Researcher: The target is a Dabb family protein from Subtercola lobariae, possibly a single domain of it: MIQHTIVFSFTDRQAEEQDAFIAEIRSICLDSGLATDFVSTRHIAAPTDEYARVFVSSAMVRMTCESLKTLEQLAVSAPLLGFQHREQDRKPYGVVWINHAPLA

The starting binder is this nanobody, numbered sequentially rather than by an antibody scheme: QVQLVESGGGLVQAGGSLRLSCAASGSTIRIIIFGWYRQAPGKQRELVAAISYGGVTEYADSVKGRFTISRDNAKNTVYLQMNSLKPGDTAVYYCNLFANEGFQLGEYWGQGTQVTVSS

Predicted starting complex, target first:
């Protein structure tokens, strides 16, 4: 079992649009049968955000896959590729991720 | 900036084969996913095949068993071997890639190469 944690940076999306984005990617990932335990949270604004040297990210999601191969199969799936093409065309967004052992 | 150069399209008789190539050039980038898409006149562009960084592949049902996607990491090149071609495979074929560019997920498309399969 591995976990895949993604941090998104949305520059042109309001809170409602970010929530819609997260809800759709959650459905795609869970409906694939390749990922489980999808959780998400949004950034909590703080005065120290102005001191970030790169970006303050907008949201985090995490999901569980059986293996790295299963995660890669999800990544090349037609529903997820279609979602990524559509959303990047609509409003480009930033993404970084980490694959890690399950958290205790 | 990434440039995509596609090659290998053309006219072929039904039952024949073609190999498409797409080379990515430009600054040093890490290519996460290569994909081949196709679009016939009056139709929506559709996924044909995709290959992950780790070599995991996905194919459209209409091409499984006939087409094979592969990548050469040393050349930043993706290939599509198309066997047993049918008139229904006639389309413009597009190379696509996703690459990580800092915090931005970069998406790039080729100009397209025509594949025409005659009866």
């Amino acid at each position: 079992m591995i976990q895949h944690t993604i941090v998104f940076s949305f520059t042109d999306r309001q809170a409602e649009e970010q929530d819609a984005f997260i809800a759709e990617i959650r459905s795609i990932c869970l409906d694939s049968g390749l990922a489980t335990d999808f959780v998400s949270t949004r950034h909590i604004a703080a005065p120290t955000d102005e001191y970030a040297r790169v970006f303050v990210s907008s949201a985090m999601v995490r999901m569980t896959c059986e293996s790295l191969k299963t995660l890669e199969q999800l990544a090349v799936s037609a529903p997820l590729l279609g979602f990524q093409h559509r959303e990047q065309d609509r409003k480009p967004y930033g993404v970084v991720w980490i694959n890690h052992a399950p958290l205790a | 900036q990434v440039q995509l150069v596609e090659s290998g399209g053309g006219l072929v008789q039904a039952g024949g084969s073609l190999r498409l190539s797409c080379a990515a050039s430009g600054s040093t980038i890490r290519i996460i996913i290569f994909g081949w898409y196709r679009q016939a006149p009056g139709k929506q562009r559709e996924l044909v095949a995709a290959i992950s960084y780790g070599g995991v592949t996905e194919y459209a049902d209409s091409v499984k068993g006939r087409f094979t996607i592969s990548r050469d990491n040393a050349k930043n090149t993706v290939y599509l071997q198309m066997n047993s071609l049918k008139p229904g495979d006639t389309a413009v074929y597009y190379c696509n890639l996703f690459a990580n560019e800092g915090f931005q997920l970069g998406e790039y498309w080729g100009q397209g190469t025509q594949v025409t399969v005659s009866s």

How does it sit?

Modeller: All structures and binding effects here are computed, not measured. CDR2 meets the target's helical residues Glu72, Gln73 and Val76. Binder Ile33, Leu47 and Phe98 gather around target Leu81, while binder Tyr37 and Glu107 hydrogen-bond to target His85. CDR3 also reaches the target's Val54–Phe55 loop and a strand containing Val95, and binder Ile32 rests against that strand's Trp97.

Researcher: How is binding affected by N96P/L105W?

Modeller: Negatively, in the prediction. In CDR3, Pro96 loses asparagine's faint contact with target His85, and Trp105 lies against target Gln88, whereas leucine lay against Val95. Binder Phe98 also leaves target Gln84. Either mutation could be responsible.

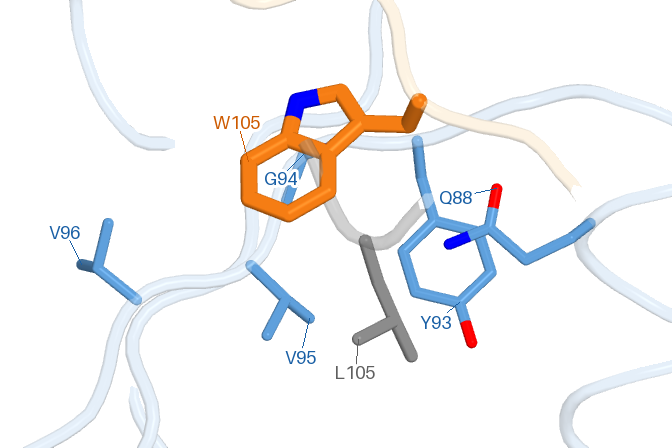
L105W near target Gln88 and Val95, with the old binder overlaid on the new pose, the old side chain gray, the new one orange and target residues blue. Each close-up shows one of several predicted models, with close polar atoms joined by dashes; a bond that most other predictions lack is treated as absent in the text.

Researcher: Would I33W make the binder worse or better?

Modeller: Far worse, as modelled. Ile33 in CDR1 nestles against target Ala75, Val76 and Leu81, but with tryptophan no reliable binding arrangement emerges. The large ring probably cannot fit that hydrophobic patch.

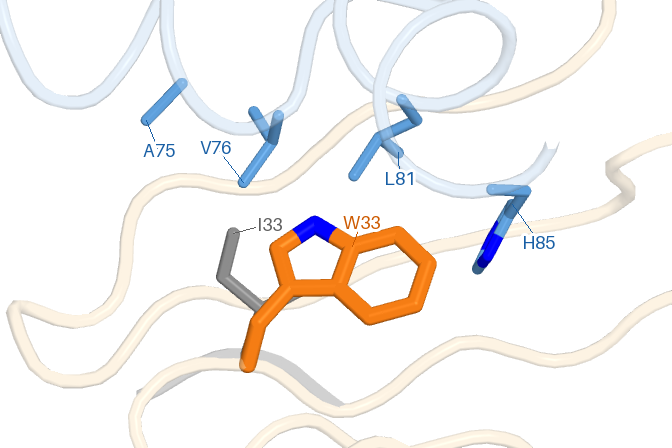
I33W overlaid on the earlier pose, with target Ala75, Val76 and Leu81.

Researcher: Does N96G weaken or strengthen the grip?

Modeller: It weakens the predicted grip. Binder Asn96 only grazes target His85, and glycine makes no lasting contact. So small a loss hardly explains the result, though asparagine may help support the base of CDR3.

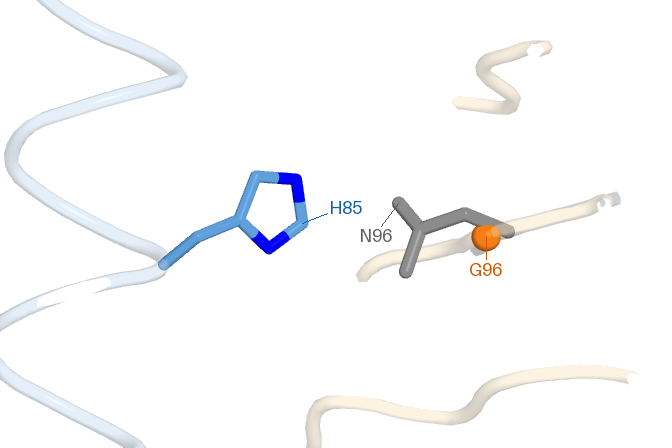
N96G beside target His85.

Researcher: Where does V56K land relative to the best design so far?

Modeller: Far below it in predicted binding. Val56 in CDR2 rests against target Glu72 and Gln73, and the lysine candidate has no dependable placement. A nearby glutamate might seem to invite a positive charge, but this spot may need a compact, nonpolar side chain.

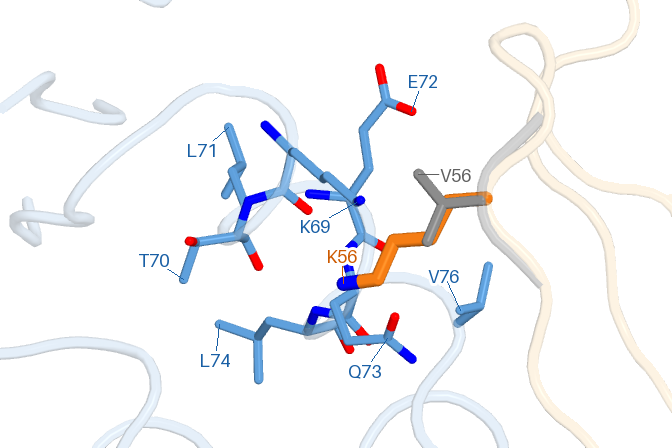
V56K overlaid on the earlier pose, with target Lys69, Glu72 and Gln73.

Researcher: Does E58M/Q104E outperform the best design so far?

Modeller: No, it is predicted to be on par, so the starting design stays. Met58 in CDR2 keeps contact with target Val76 but cannot make glutamate's hydrogen bond to Gln73, and binder Thr57 loses its backbone bond to that residue too. Position 104 in CDR3 remains peripheral. The bonds to target Gln73 appear dispensable.

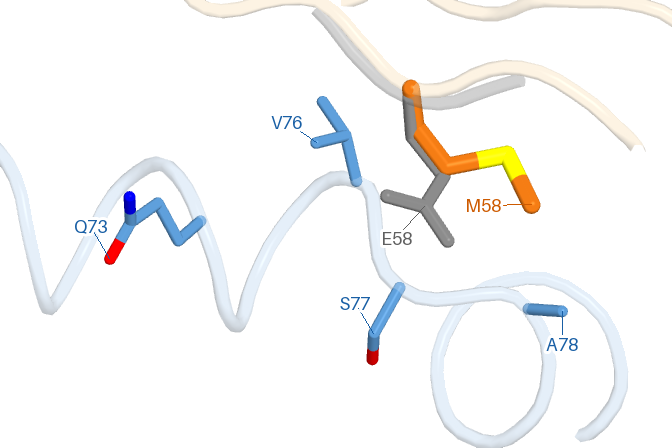
E58M near target Gln73 and Val76.

Researcher: Tell me whether E58N/Q104R compromises binding.

Modeller: It doesn't; it strengthens predicted binding and becomes the best design so far, so both mutations carry forward. The shorter Asn58 trades the bond to target Gln73 for one to the backbone of Val76, while still lying against that valine. Arg104, like glutamine, only skims the target strand. Binder Asn96 gains a hydrogen bond to target His85, while binder Thr57 and Leu105 let go of target Gln73 and Val95, respectively. Asparagine's new backbone bond is a plausible benefit, but neither mutation is isolated.

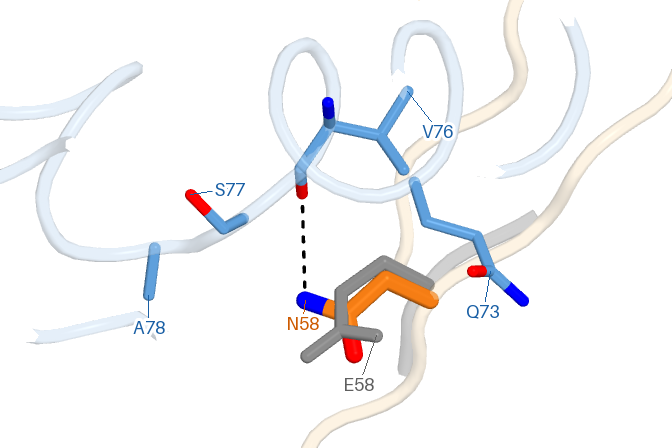
E58N near target Gln73, Val76 and Ser77.

Researcher: What does I32L do to binding?

Modeller: Very little, by prediction. Leucine at this CDR1 position leans on target Trp97 just as isoleucine does. Either branched hydrocarbon seems to suit the ring.

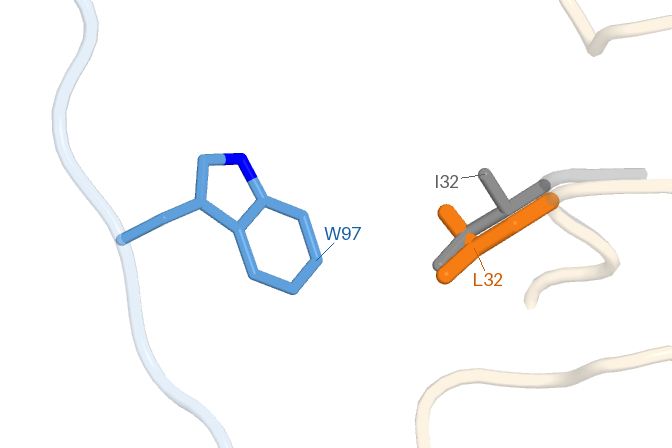
I32L beside target Trp97.

Researcher: Would G102L/F103Y make it worse or better?

Modeller: Neither, computationally. In CDR3, Gly102 brushes target Val95 and Val96, and leucine finds no stable contact to reward its bulk. Tyr103 holds on to target Phe55 but loses phenylalanine's contact with Val54, at no evident overall cost.

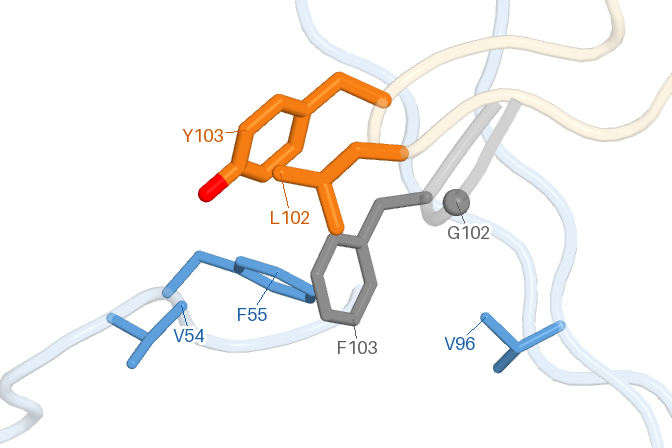
G102L/F103Y with target Val54, Phe55 and Val96.

Researcher: Does L105F loosen or tighten the hold?

Modeller: The predicted hold is essentially unchanged. Binder Leu105 now hydrogen-bonds through its backbone to target Gln88, whereas phenylalanine settles against target Val95 and Trp97. Binder Ile33 loses target Val76, and binder Asn96 loses its bond to target His85. The gains and losses may cancel.

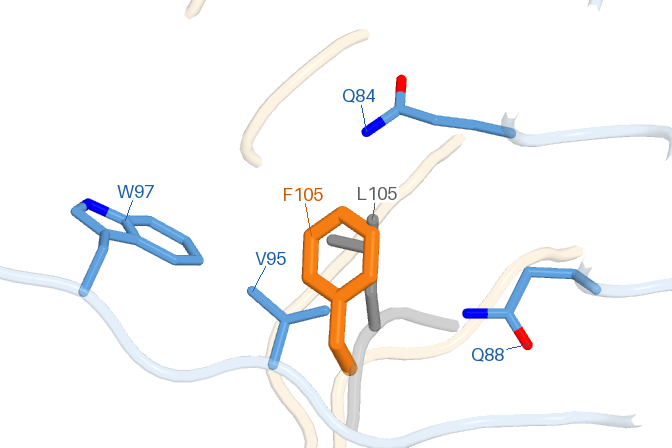
L105F among target Gln88, Val95 and Trp97.

Researcher: Where does G102P land against the best design so far?

Modeller: Level with it in the modelling. Proline gives up glycine's glancing contacts with the target strand. Since its ring restricts the backbone, this part of CDR3 apparently doesn't need glycine's flexibility.

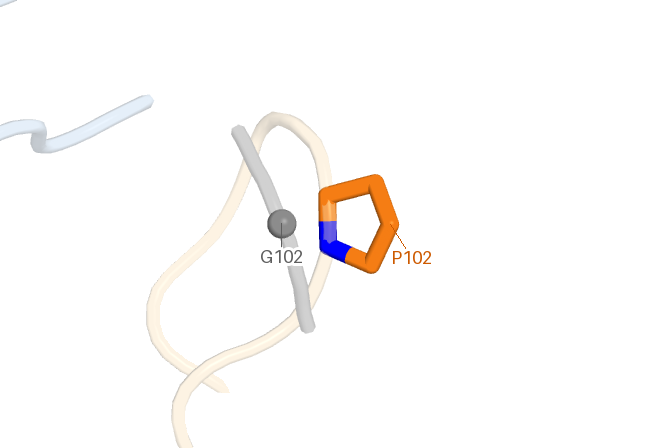
G102P, with no target residue near enough to draw.

Researcher: Does G54D/L105S beat the best design so far?

Modeller: No, it is predicted to underperform. Gly54 in CDR2 makes a backbone hydrogen bond to target Glu72. Aspartate loses that bond and puts a negative charge beside the glutamate. Binder Ser105 loses the backbone bond to target Gln88 and only skims the strand, and binder Asn96 no longer bonds to target His85. Charge repulsion is a likely contributor, but the smaller residue at 105 could also matter.

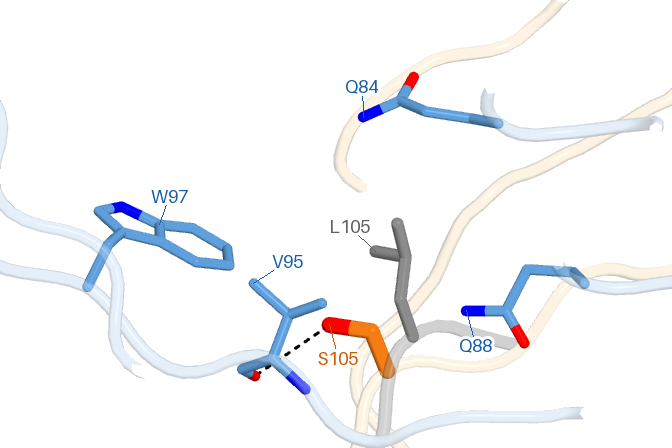
L105S among target Gln88, Val95 and Trp97.

Researcher: Tell me whether I33L/F98Y compromises binding.

Modeller: Yes, predicted binding suffers. Binder Leu33 keeps target Leu81 but loses Ala75 and Val76. In CDR3, Tyr98 gains a hydrogen bond to target His85 but gives up phenylalanine's contacts with Leu81 and Gln84. Binder Asn96 loses its own bond to that histidine, while binder Leu105 regains target Val95. Both mutations thin the packing along the helical surface, which the new bond apparently cannot repay.

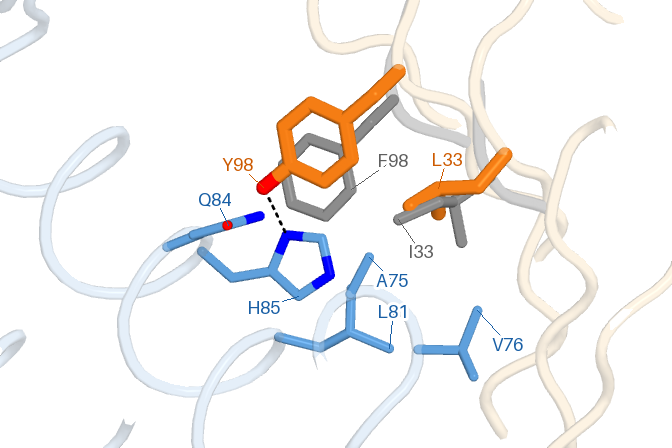
I33L/F98Y with target Val76, Leu81, Gln84 and His85.

Researcher: How is binding affected by F103Y alone?

Modeller: It isn't, really, in the prediction. Like phenylalanine, binder Tyr103 lies against target Val54 and Phe55, and its backbone pairs with that of target Val95. The added hydroxyl seems tolerated but brings no advantage.

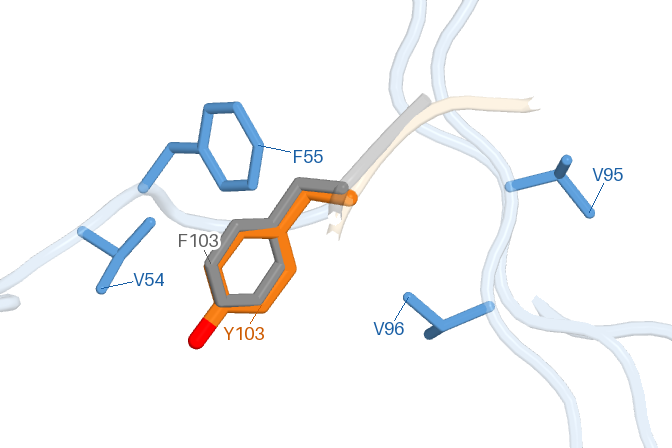
F103Y with target Val54, Phe55 and Val95.

Researcher: Would T28N/I33V make it worse or better?

Modeller: Neither is expected. Position 28 in CDR1 has no persistent target contact with either residue. Binder Val33 keeps target Val76 but loses Ala75 and Leu81. Valine branches close to the backbone as isoleucine does, which might be why it is tolerated, though the contacts alone don't explain that.

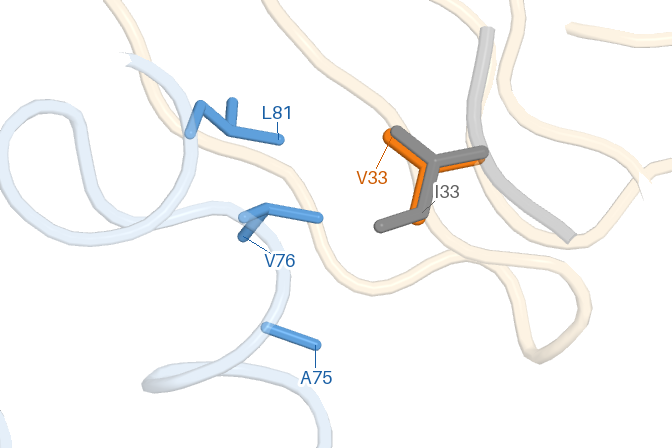
I33V with target Ala75, Val76 and Leu81.

Researcher: Does S52L/G102E weaken or strengthen the grip?

Modeller: It weakens the computed grip. Ser52 in CDR2 hydrogen-bonds to target Glu72, while leucine can only press against that residue and Val76. Binder Gly54 also loses its bond to the glutamate, and binder Ile33 loses target Ala75 and Val76. Binder Glu102 has no stable contact. As other residues are tolerated at 102, suspicion falls on Leu52, without proof.

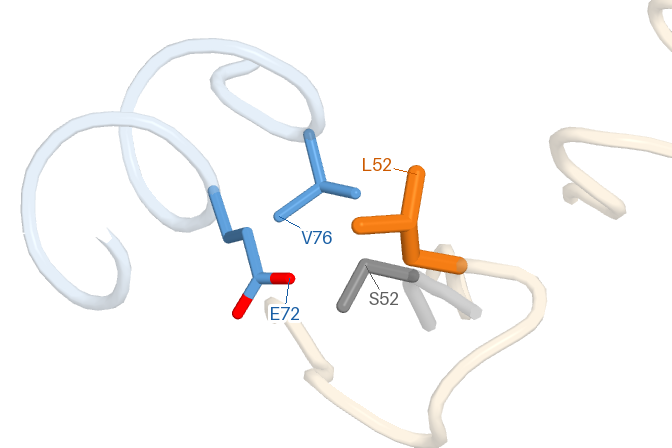
S52L beside target Glu72 and Val76.

Researcher: Where does S52N/R104A land against the best design so far?

Modeller: Far below it, as predicted. Although polar, binder Asn52 fails to replace serine's bond and merely brushes target Glu72 and Val76. Binder Gly54 and Ala50 lose their respective contacts with those two residues. Binder Ala104 has even less reach along the strand than arginine, though Leu105 regains target Val95. CDR2 looks unseated, but losing the arginine may contribute.

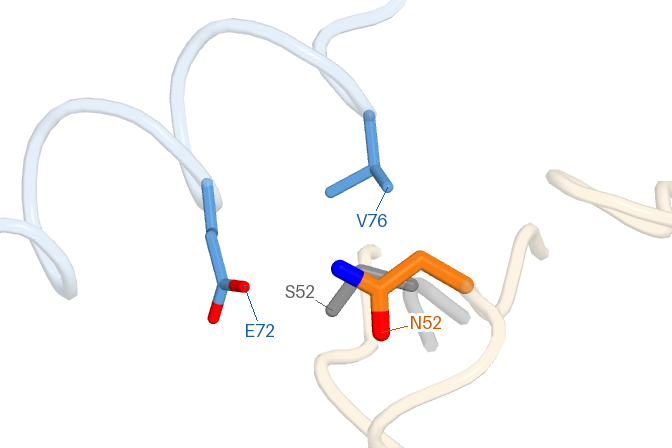
S52N beside target Glu72 and Val76.

Researcher: Does S52T/L105A outperform the best design so far?

Modeller: No, its modelled binding is weaker. Binder Thr52 keeps the hydrogen bond to target Glu72, yet binder Gly54 again loses its own. Binder Ala105 drops the backbone bond to target Gln88 and makes only fleeting contacts. Every replacement for Ser52 comes with loss of the Gly54 bond, suggesting that larger residues disturb this turn, although each has a companion mutation.

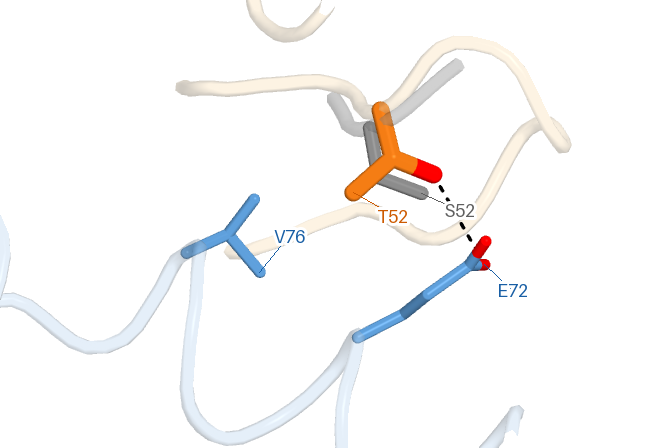
S52T beside target Glu72 and Val76.

Researcher: Tell me whether F103I compromises binding.

Modeller: No, predicted binding is intact and about the same. Binder Ile103 still meets target Val54 and Phe55, and binder Leu105 regains target Val95. This loop seems to accept a sizeable hydrophobic partner, aromatic or not.

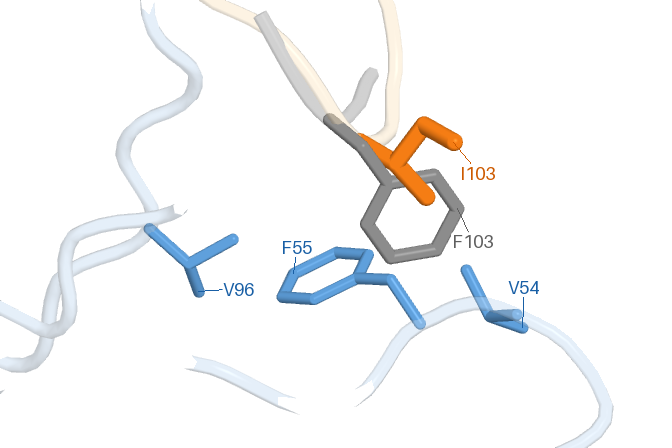
F103I with target Val54, Phe55 and Val96.

Researcher: How is binding affected by N100L?

Modeller: Positively, in the prediction, and the mutation is kept. Asn100 in CDR3 only grazes target Trp97, whereas leucine sits against it, plausibly because a nonpolar side chain covers the ring better. Binder Leu105 gains packing and a backbone-to-backbone hydrogen bond with target Tyr93, and binder Glu107 now rests on target Gln88. Binder Asn96 loses its bond to target His85, so that bond appears not to be essential.

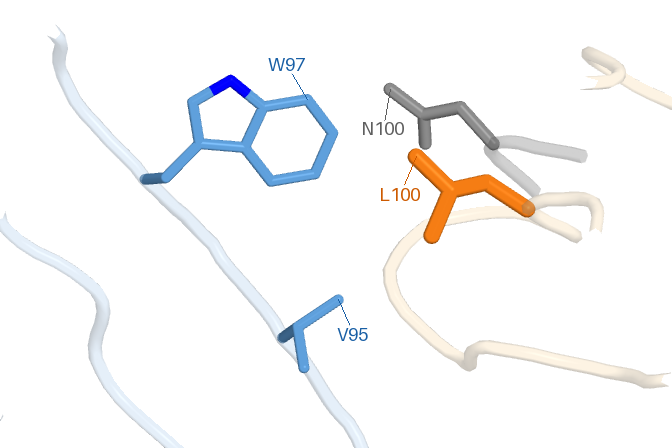
N100L with target Val95 and Trp97.

Researcher: Which design is best overall?

Modeller: The E58N/N100L/Q104R candidate, which has a confidently modelled interface and is predicted to bind far better than the start: QVQLVESGGGLVQAGGSLRLSCAASGSTIRIIIFGWYRQAPGKQRELVAAISYGGVTNYADSVKGRFTISRDNAKNTVYLQMNSLKPGDTAVYYCNLFALEGFRLGEYWGQGTQVTVSS

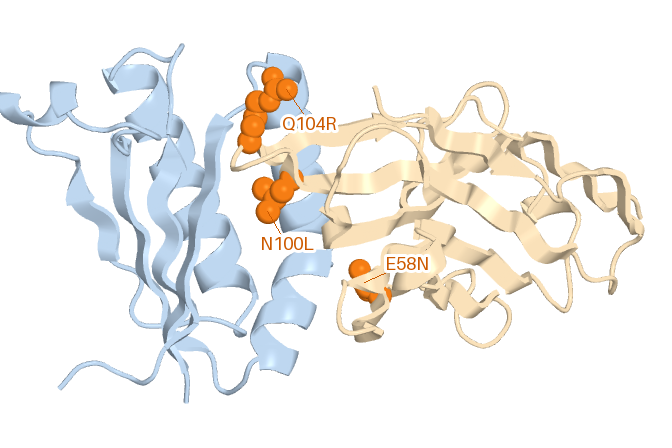
The final complex, with the target pale blue, the binder pale orange and the side chains that differ from the start as orange spheres.

Researcher: What does this target want from a binder?

Modeller: The predictions favor a close fit along its helical surface. Target Glu72 is best met by a small Ser52 and the backbone of Gly54, with compact Val56 alongside. Binder Asn58 reaches the backbone of target Val76, though its benefit is seen only together with Arg104. The patch around target Val76 and Leu81 suits isoleucine or valine at binder position 33 and phenylalanine at 98. Binder Tyr37 and Glu107 supply hydrogen bonds to target His85, but no candidate tests them.

Along the strand and loop, the predictions favor hydrophobic side chains: Leu100 and isoleucine or leucine at 32 against target Trp97, and phenylalanine, tyrosine or isoleucine at 103 against target Val54 and Phe55. Leucine or phenylalanine serves at binder position 105, while 102 accepts glycine, leucine or proline.

The clearest things to avoid in the binder are tryptophan at 33, lysine at 56 and glycine at 96. On the less certain evidence of paired mutations, the predictions also disfavor enlarging Ser52, shrinking Leu105 or placing a negative charge at 54, beside target Glu72.